User: Which surface of the bacterial molybdopterin synthase catalytic subunit does this 74-residue minibinder cover?

Target: MVGITSEPIEPRAIEAKVESPEHGAILTFSGVARNHHQGKSVDHLYYEAYEPMALAEMGKIEAEILERWPAARVAMVHRTGTVAIGEPSVVICVGAAHRVEAYEASRYAIEELKARVPVWKRETYADGTAWIANRS

Starting binder: QSKEYPYRLHVAAKLKSGKVDIYALEFKTEEDQLAKAEKVAEKYRNDELVVKLAFDVEIVALYKLKNGKLVREN

Advisor: The binder's strands lie across target strand residues Glu48, Trp120 and Ile132, loop residues Tyr50 and Pro118, and helix residues Met53, Glu57 and Arg116. All structures and binding changes here are computed, and none is confirmed by measurement. Each variant faces the incumbent, the best design so far.

User: In the binder, Val11 grazes target Trp120, Val20 rests against Glu57 and Arg116, and Leu62 against Tyr50. Which should bind more tightly, V11Y+V20E+L62W or the incumbent?

Advisor: The incumbent is predicted to. The variant cannot be placed reliably on the target, so its contacts are unknown, and no single mutation can be blamed.

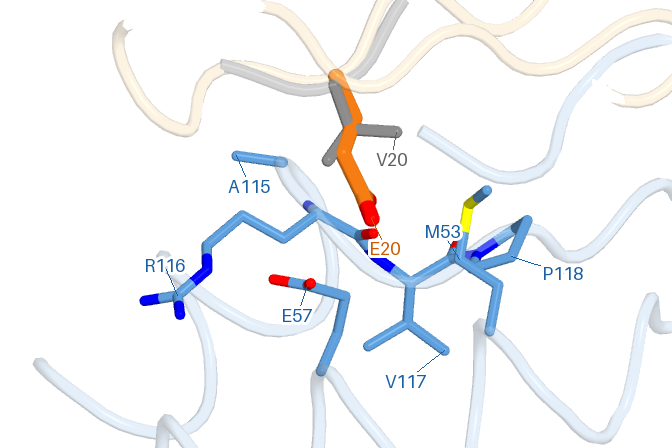
V20E is overlaid on the incumbent's pose near target Glu57 and Arg116, with the old side chain gray, the new one orange and target residues blue. Dashes in these pictures mark polar contacts in a single prediction; the text counts only contacts that most of the models share.

User: Binder loop residue Val57 just brushes target Arg122. Rate V57G: helps, hurts, or neutral?

Advisor: It hurts predicted binding, and no dependable pose emerges. Glycine may loosen the loop in this design, but there are no contacts to check that against.

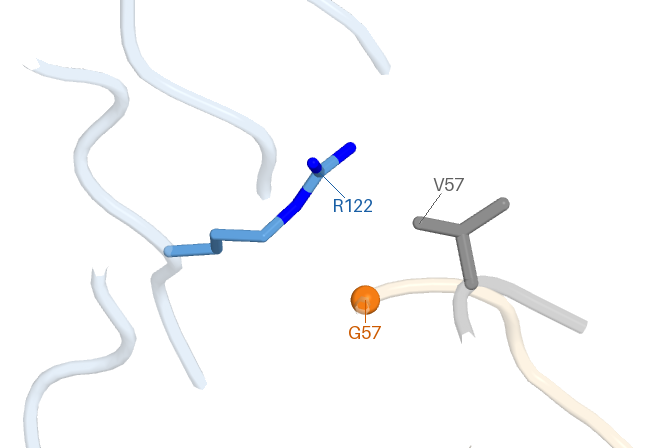
V57G is shown beside target Arg122.

User: Binder Lys64, on the fourth strand, hydrogen-bonds to target Tyr50. Does K64S make a weaker binder?

Advisor: Not weaker, just about equivalent in the prediction. Serine makes no lasting contact, while binder Ala24 gains a backbone hydrogen bond to target Asn134. The lysine's bond appears dispensable.

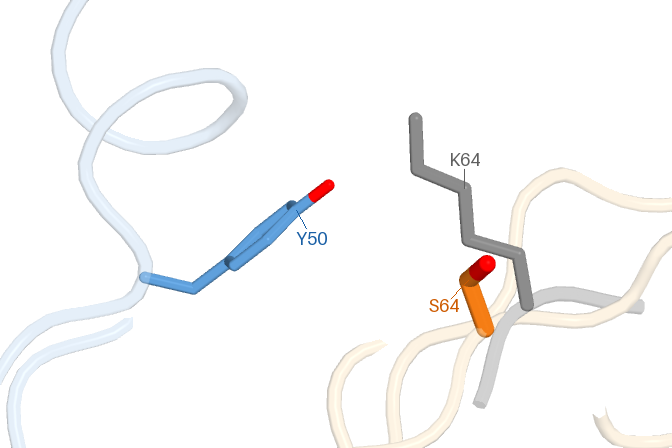
K64S is shown beside target Tyr50.

User: I'm thinking about R8E on the binder's first strand, where Arg8 leans on target Ile132. Worth it?

Advisor: Probably, yes. A large gain is predicted, and this becomes the incumbent. Glu8 forms a salt bridge with target Arg122, and binder Glu26 now meets Ile132. Replacing a positive charge with a negative one near that arginine likely explains the gain.

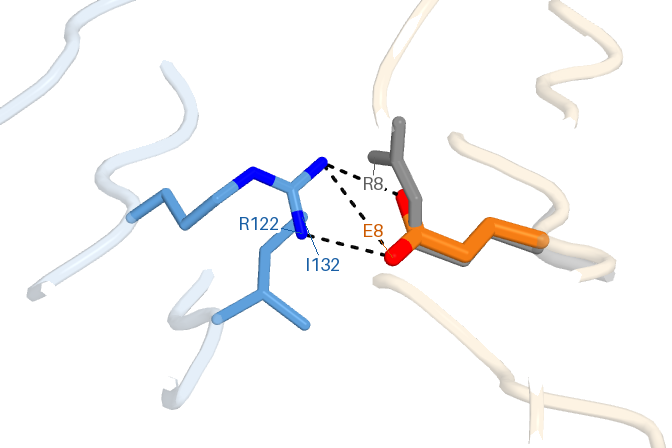
R8E is shown with target Arg122 and Ile132.

User: On the same strand, His10 hydrogen-bonds to target Glu48 and touches Trp120 and Ile132. Compare H10L with the incumbent: which binds more tightly?

Advisor: H10L, by a wide predicted margin, so it is carried forward. Leu10 nestles against target Glu48, Trp120 and Trp131. Binder Glu8 and Ala24 also reach Trp131, and Val20 gains a backbone hydrogen bond to target Arg135. A nonpolar side chain probably suits the tryptophans well enough to outweigh the losses: the Glu8 salt bridge, the Glu26 contact and binder Ile22's backbone bond to target Asn134.

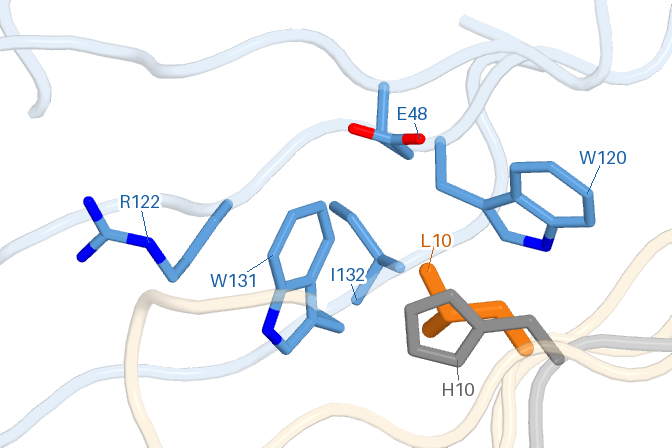
H10L is shown with target Glu48, Trp120, Trp131 and Ile132.

User: Binder Lys64 still hydrogen-bonds to target Tyr50. Does K64V help, hurt, or do neither?

Advisor: It is predicted to be neutral, so the incumbent stays. Valine only skims Tyr50, again suggesting that the hydrogen bond adds little.

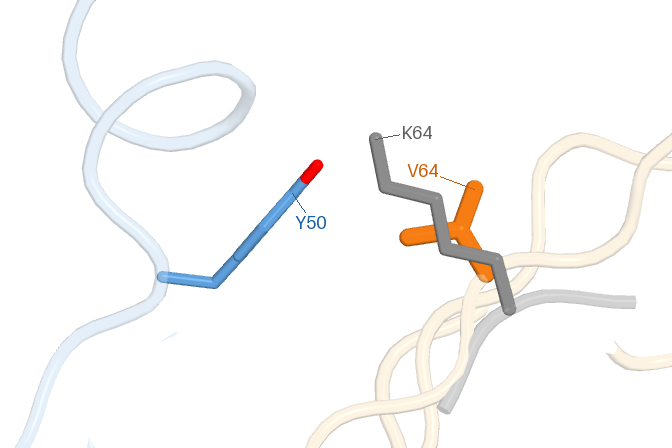
K64V is shown beside target Tyr50.

User: Binder Val20, on the second strand, touches target Arg116 and bonds through its backbone to Arg135. I wonder whether V20E alone weakens binding.

Advisor: Yes, predicted binding is far weaker. Glu20 still touches Arg116 but sits close to target Glu57, and binder Lys14 loses its packing against that residue. Repulsion between the glutamates is the likely cause.

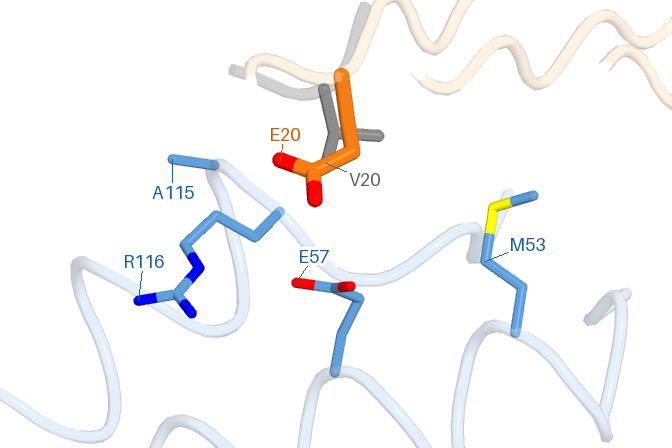
V20E is shown with target Met53, Glu57 and Arg116.

User: Binder Glu8 touches target Trp131, and Val50 touches Tyr50. Binder Lys14 forms a salt bridge with target Glu57, close to Lys60. Is E8K+K14Q+V50L worth it?

Advisor: Probably not; binding is predicted to fall sharply. Lys8 and Leu50 keep the same partners, Gln14 only hydrogen-bonds to Glu57, and binder Leu62 leaves Tyr50. The lost salt bridge and the return of positive charge at position 8 are both plausible causes, though neither is isolated.

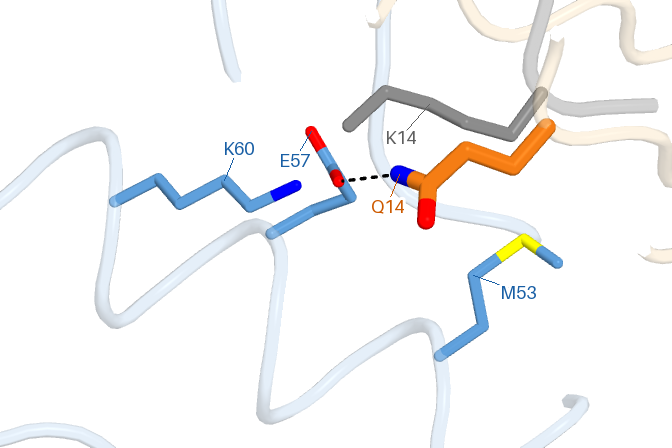
K14Q is shown with target Met53, Glu57 and Lys60.

User: Binder Val11, on the first strand, hardly reaches target Trp120. Which binds more tightly, V11F or the incumbent?

Advisor: The incumbent, according to the prediction. Phenylalanine makes the same marginal contact, so the interface does not explain the decline.

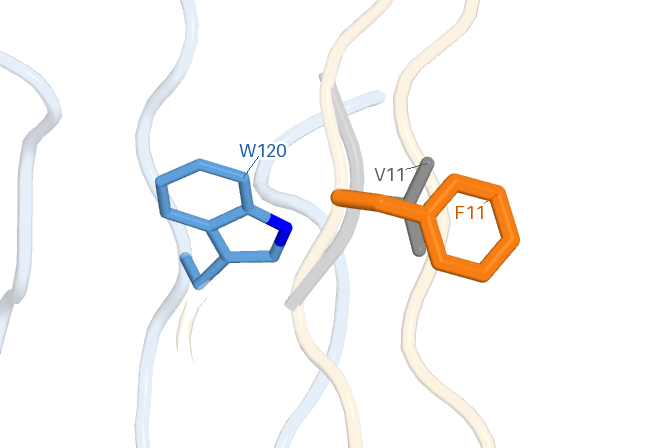
V11F is shown near target Trp120.

User: Binder Ile59, on the fourth strand, sits against target Glu48 and Trp131. How does I59R rate?

Advisor: It hurts predicted binding badly. Arginine finds no stable partner and the binder shifts, losing Val20's bond to target Arg135 and Ala24's contact with Trp131. Isoleucine's compact nonpolar shape probably helps seat the sheet.

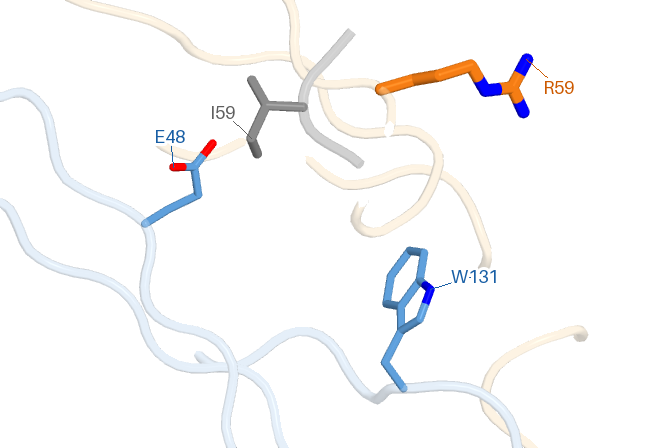
I59R is shown with target Glu48 and Trp131.

User: Binder Ser2, in a loop, has only a glancing contact with target Asp127. Would S2P weaken binding?

Advisor: No, the two are computed to be about equivalent, and the incumbent stays. Proline makes no persistent contact, and there was probably little to lose.

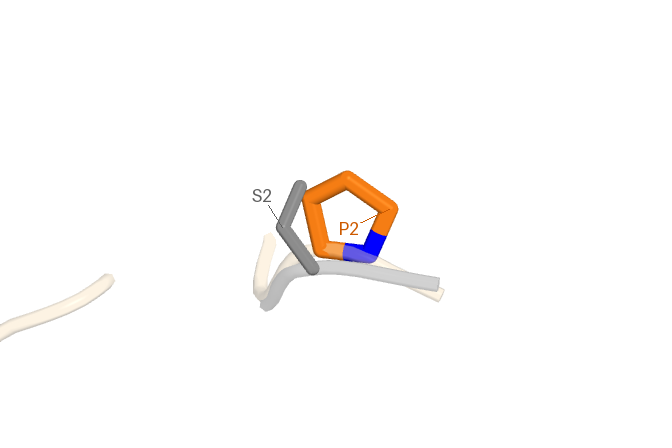
S2P is shown with no target residue close enough to draw.

User: Binder Ile22, on the second strand, contacts target Arg116, Val117, Pro118, Trp120 and Ala133. Val57 now rests on target Arg122, and Lys64 bonds to Tyr50. Is I22L+V57G+K64V worth making?

Advisor: Probably, yes. A gain is predicted, and all three mutations enter the incumbent. Leu22 lies against target Pro118, Trp120, Ala133 and Arg135, Gly57 makes backbone hydrogen bonds to Arg122 and Trp131, and Val64 meets Tyr50. Binder Glu58 gains a salt bridge with Arg122, and Lys52 reaches Trp120.

Singly, V57G hurts in the starting design and K64V is neutral. Glycine may let the loop settle closer in this changed setting, but no one mutation can take the credit.

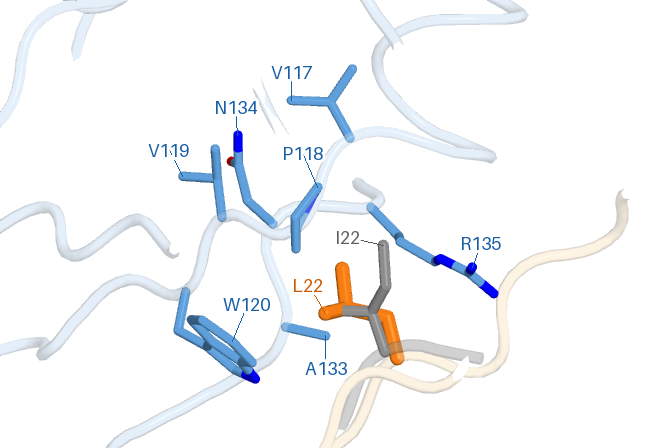
I22L is shown with target Pro118, Trp120, Ala133 and Arg135.

User: Binder Leu10 touches target Trp120 and Trp131. On the third strand, the binder's own Glu48 touches target Met53, while Lys52 forms a salt bridge with target Glu48, bonds to Ala49's backbone and contacts Tyr50 and Trp120. Which binds more tightly, L10F+E48I+K52N or the incumbent?

Advisor: The incumbent, by a large predicted margin. Phe10 touches Trp120 and Ile132, Ile48 has no steady partner, and Asn52 keeps only Trp120. The binder shifts: Glu8 leaves target Trp131, Ala12 trades Trp120 for Met53, and Val20 meets Met53 and Glu57. Bulk at position 10 and the loss of lysine's polar bonds could both contribute.

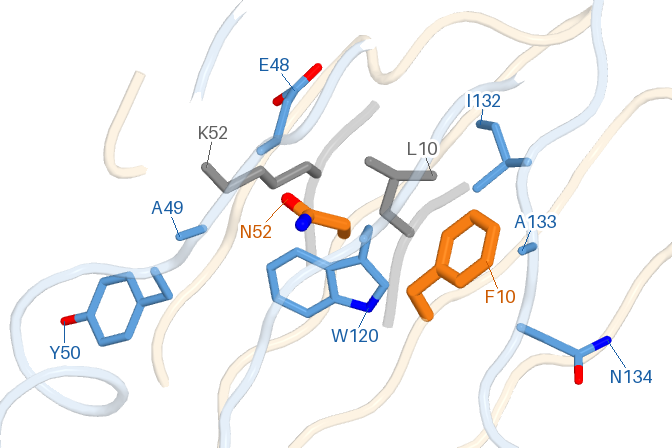
K52N and L10F are shown with target Glu48, Tyr50, Trp120 and Ile132.

User: With binder Leu10 against those same tryptophans, rate L10K: helps, hurts, or neutral?

Advisor: It hurts, in the prediction. Lys10 keeps both tryptophans and adds a salt bridge with target Glu48. Hydrogen bonds rearrange too, with binder Val11's backbone reaching target Trp120 and Val20's switching from Arg135 to Ala115, while Glu8 loses its packing against Trp131. Partly burying a charge probably costs more than the salt bridge repays.

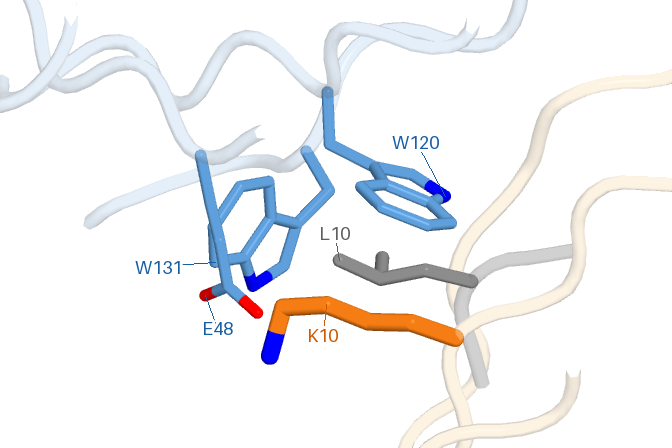
L10K is shown with target Glu48, Trp120 and Trp131.

User: Binder Ala12, Ala24 and Val64 touch target Trp120, Trp131 and Tyr50, respectively. Does A12Y+A24F+V64L make a weaker binder?

Advisor: Yes, it is predicted to be much weaker. Tyr12 adds target Met53, Pro118 and Arg116, bonding to the arginine's backbone. Phe24 adds Ile132, and Leu64 stays on Tyr50. However, binder Glu8 loses its bond to Trp131, Lys14 its packing with Glu57, and Val20 its contact with Arg116. The rings may crowd their neighbors out of place.

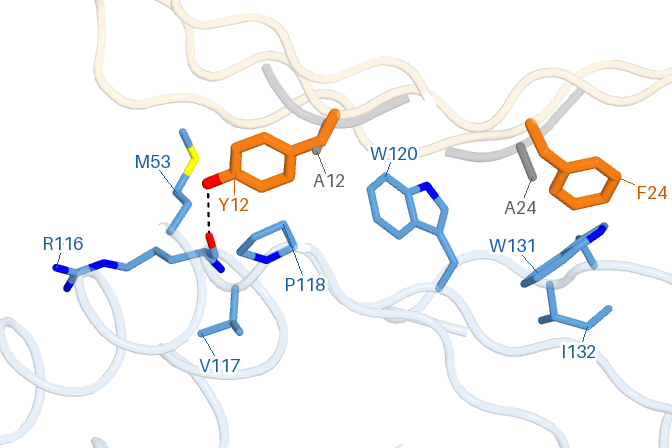
A12Y and A24F are shown with target Met53, Arg116, Trp120 and Trp131.

User: Binder Gln1 makes backbone hydrogen bonds with target Thr129, Ala12 touches Trp120, and Leu22 meets Pro118, Trp120, Ala133 and Arg135. I'm considering Q1M+A12I+L22F. Worth it?

Advisor: Probably not; a steep drop in binding is expected. Met1 merely rests on Thr129, Ile12 adds target Tyr50, Met53 and Pro118, and Phe22 adds Arg116, Val117 and a backbone bond to Arg135. Binder Val20 meets Glu57 but loses its own Arg135 bond, while Lys14 and Lys52 lose packing against target Glu57 and Glu48. Overfilling the space around Trp120 is plausible, though the mutations are not separated.

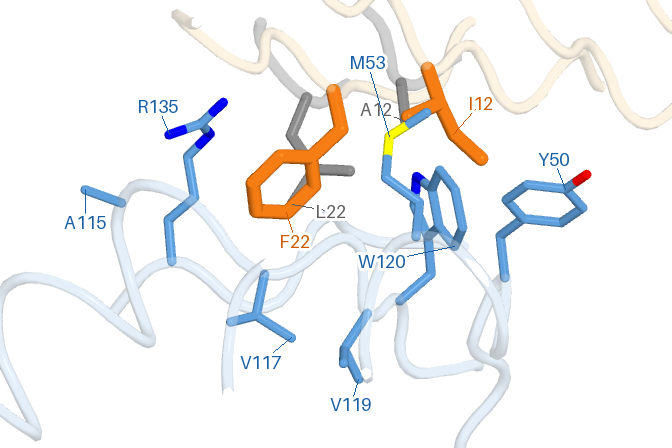
L22F and A12I are shown with target Tyr50, Met53, Trp120 and Arg135.

User: Which design ranks best overall?

Advisor: The one carrying R8E+H10L+I22L+V57G+K64V. It is predicted to bind far better than the start, with a confidently modelled interface.

Its sequence: QSKEYPYELLVAAKLKSGKVDLYALEFKTEEDQLAKAEKVAEKYRNDELVVKLAFDGEIVALYVLKNGKLVREN

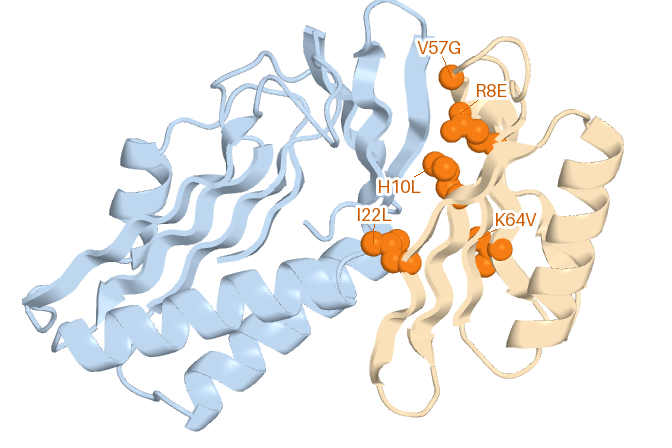
The whole complex is shown with the target pale blue, the binder pale orange and side chains that differ from the start as orange spheres.

User: What does this target want from a binder?

Advisor: The predictions favor moderately sized nonpolar side chains over target Trp120 and Trp131. The evidence is clearest for binder Leu10 and Ile59, while Leu22 and the small Ala12 and Ala24 are supported only by combined mutations. Binder Val50 and Leu62 cover target Tyr50.

Around that center, they favor complementary charges: glutamate at binder position 8, Glu58 by target Arg122, Lys14 by target Glu57 and Lys52 by target Glu48, although only position 8 is tested alone. Binder positions 2 and 64 tolerate the substitutions tried, and Gly57 appears to depend on context.

They disfavor an acid at binder position 20, a positive charge at 8, 10 or 59, an aromatic ring at 11, and probably extra bulk at 10, 12, 22 or 24, even where it adds contacts.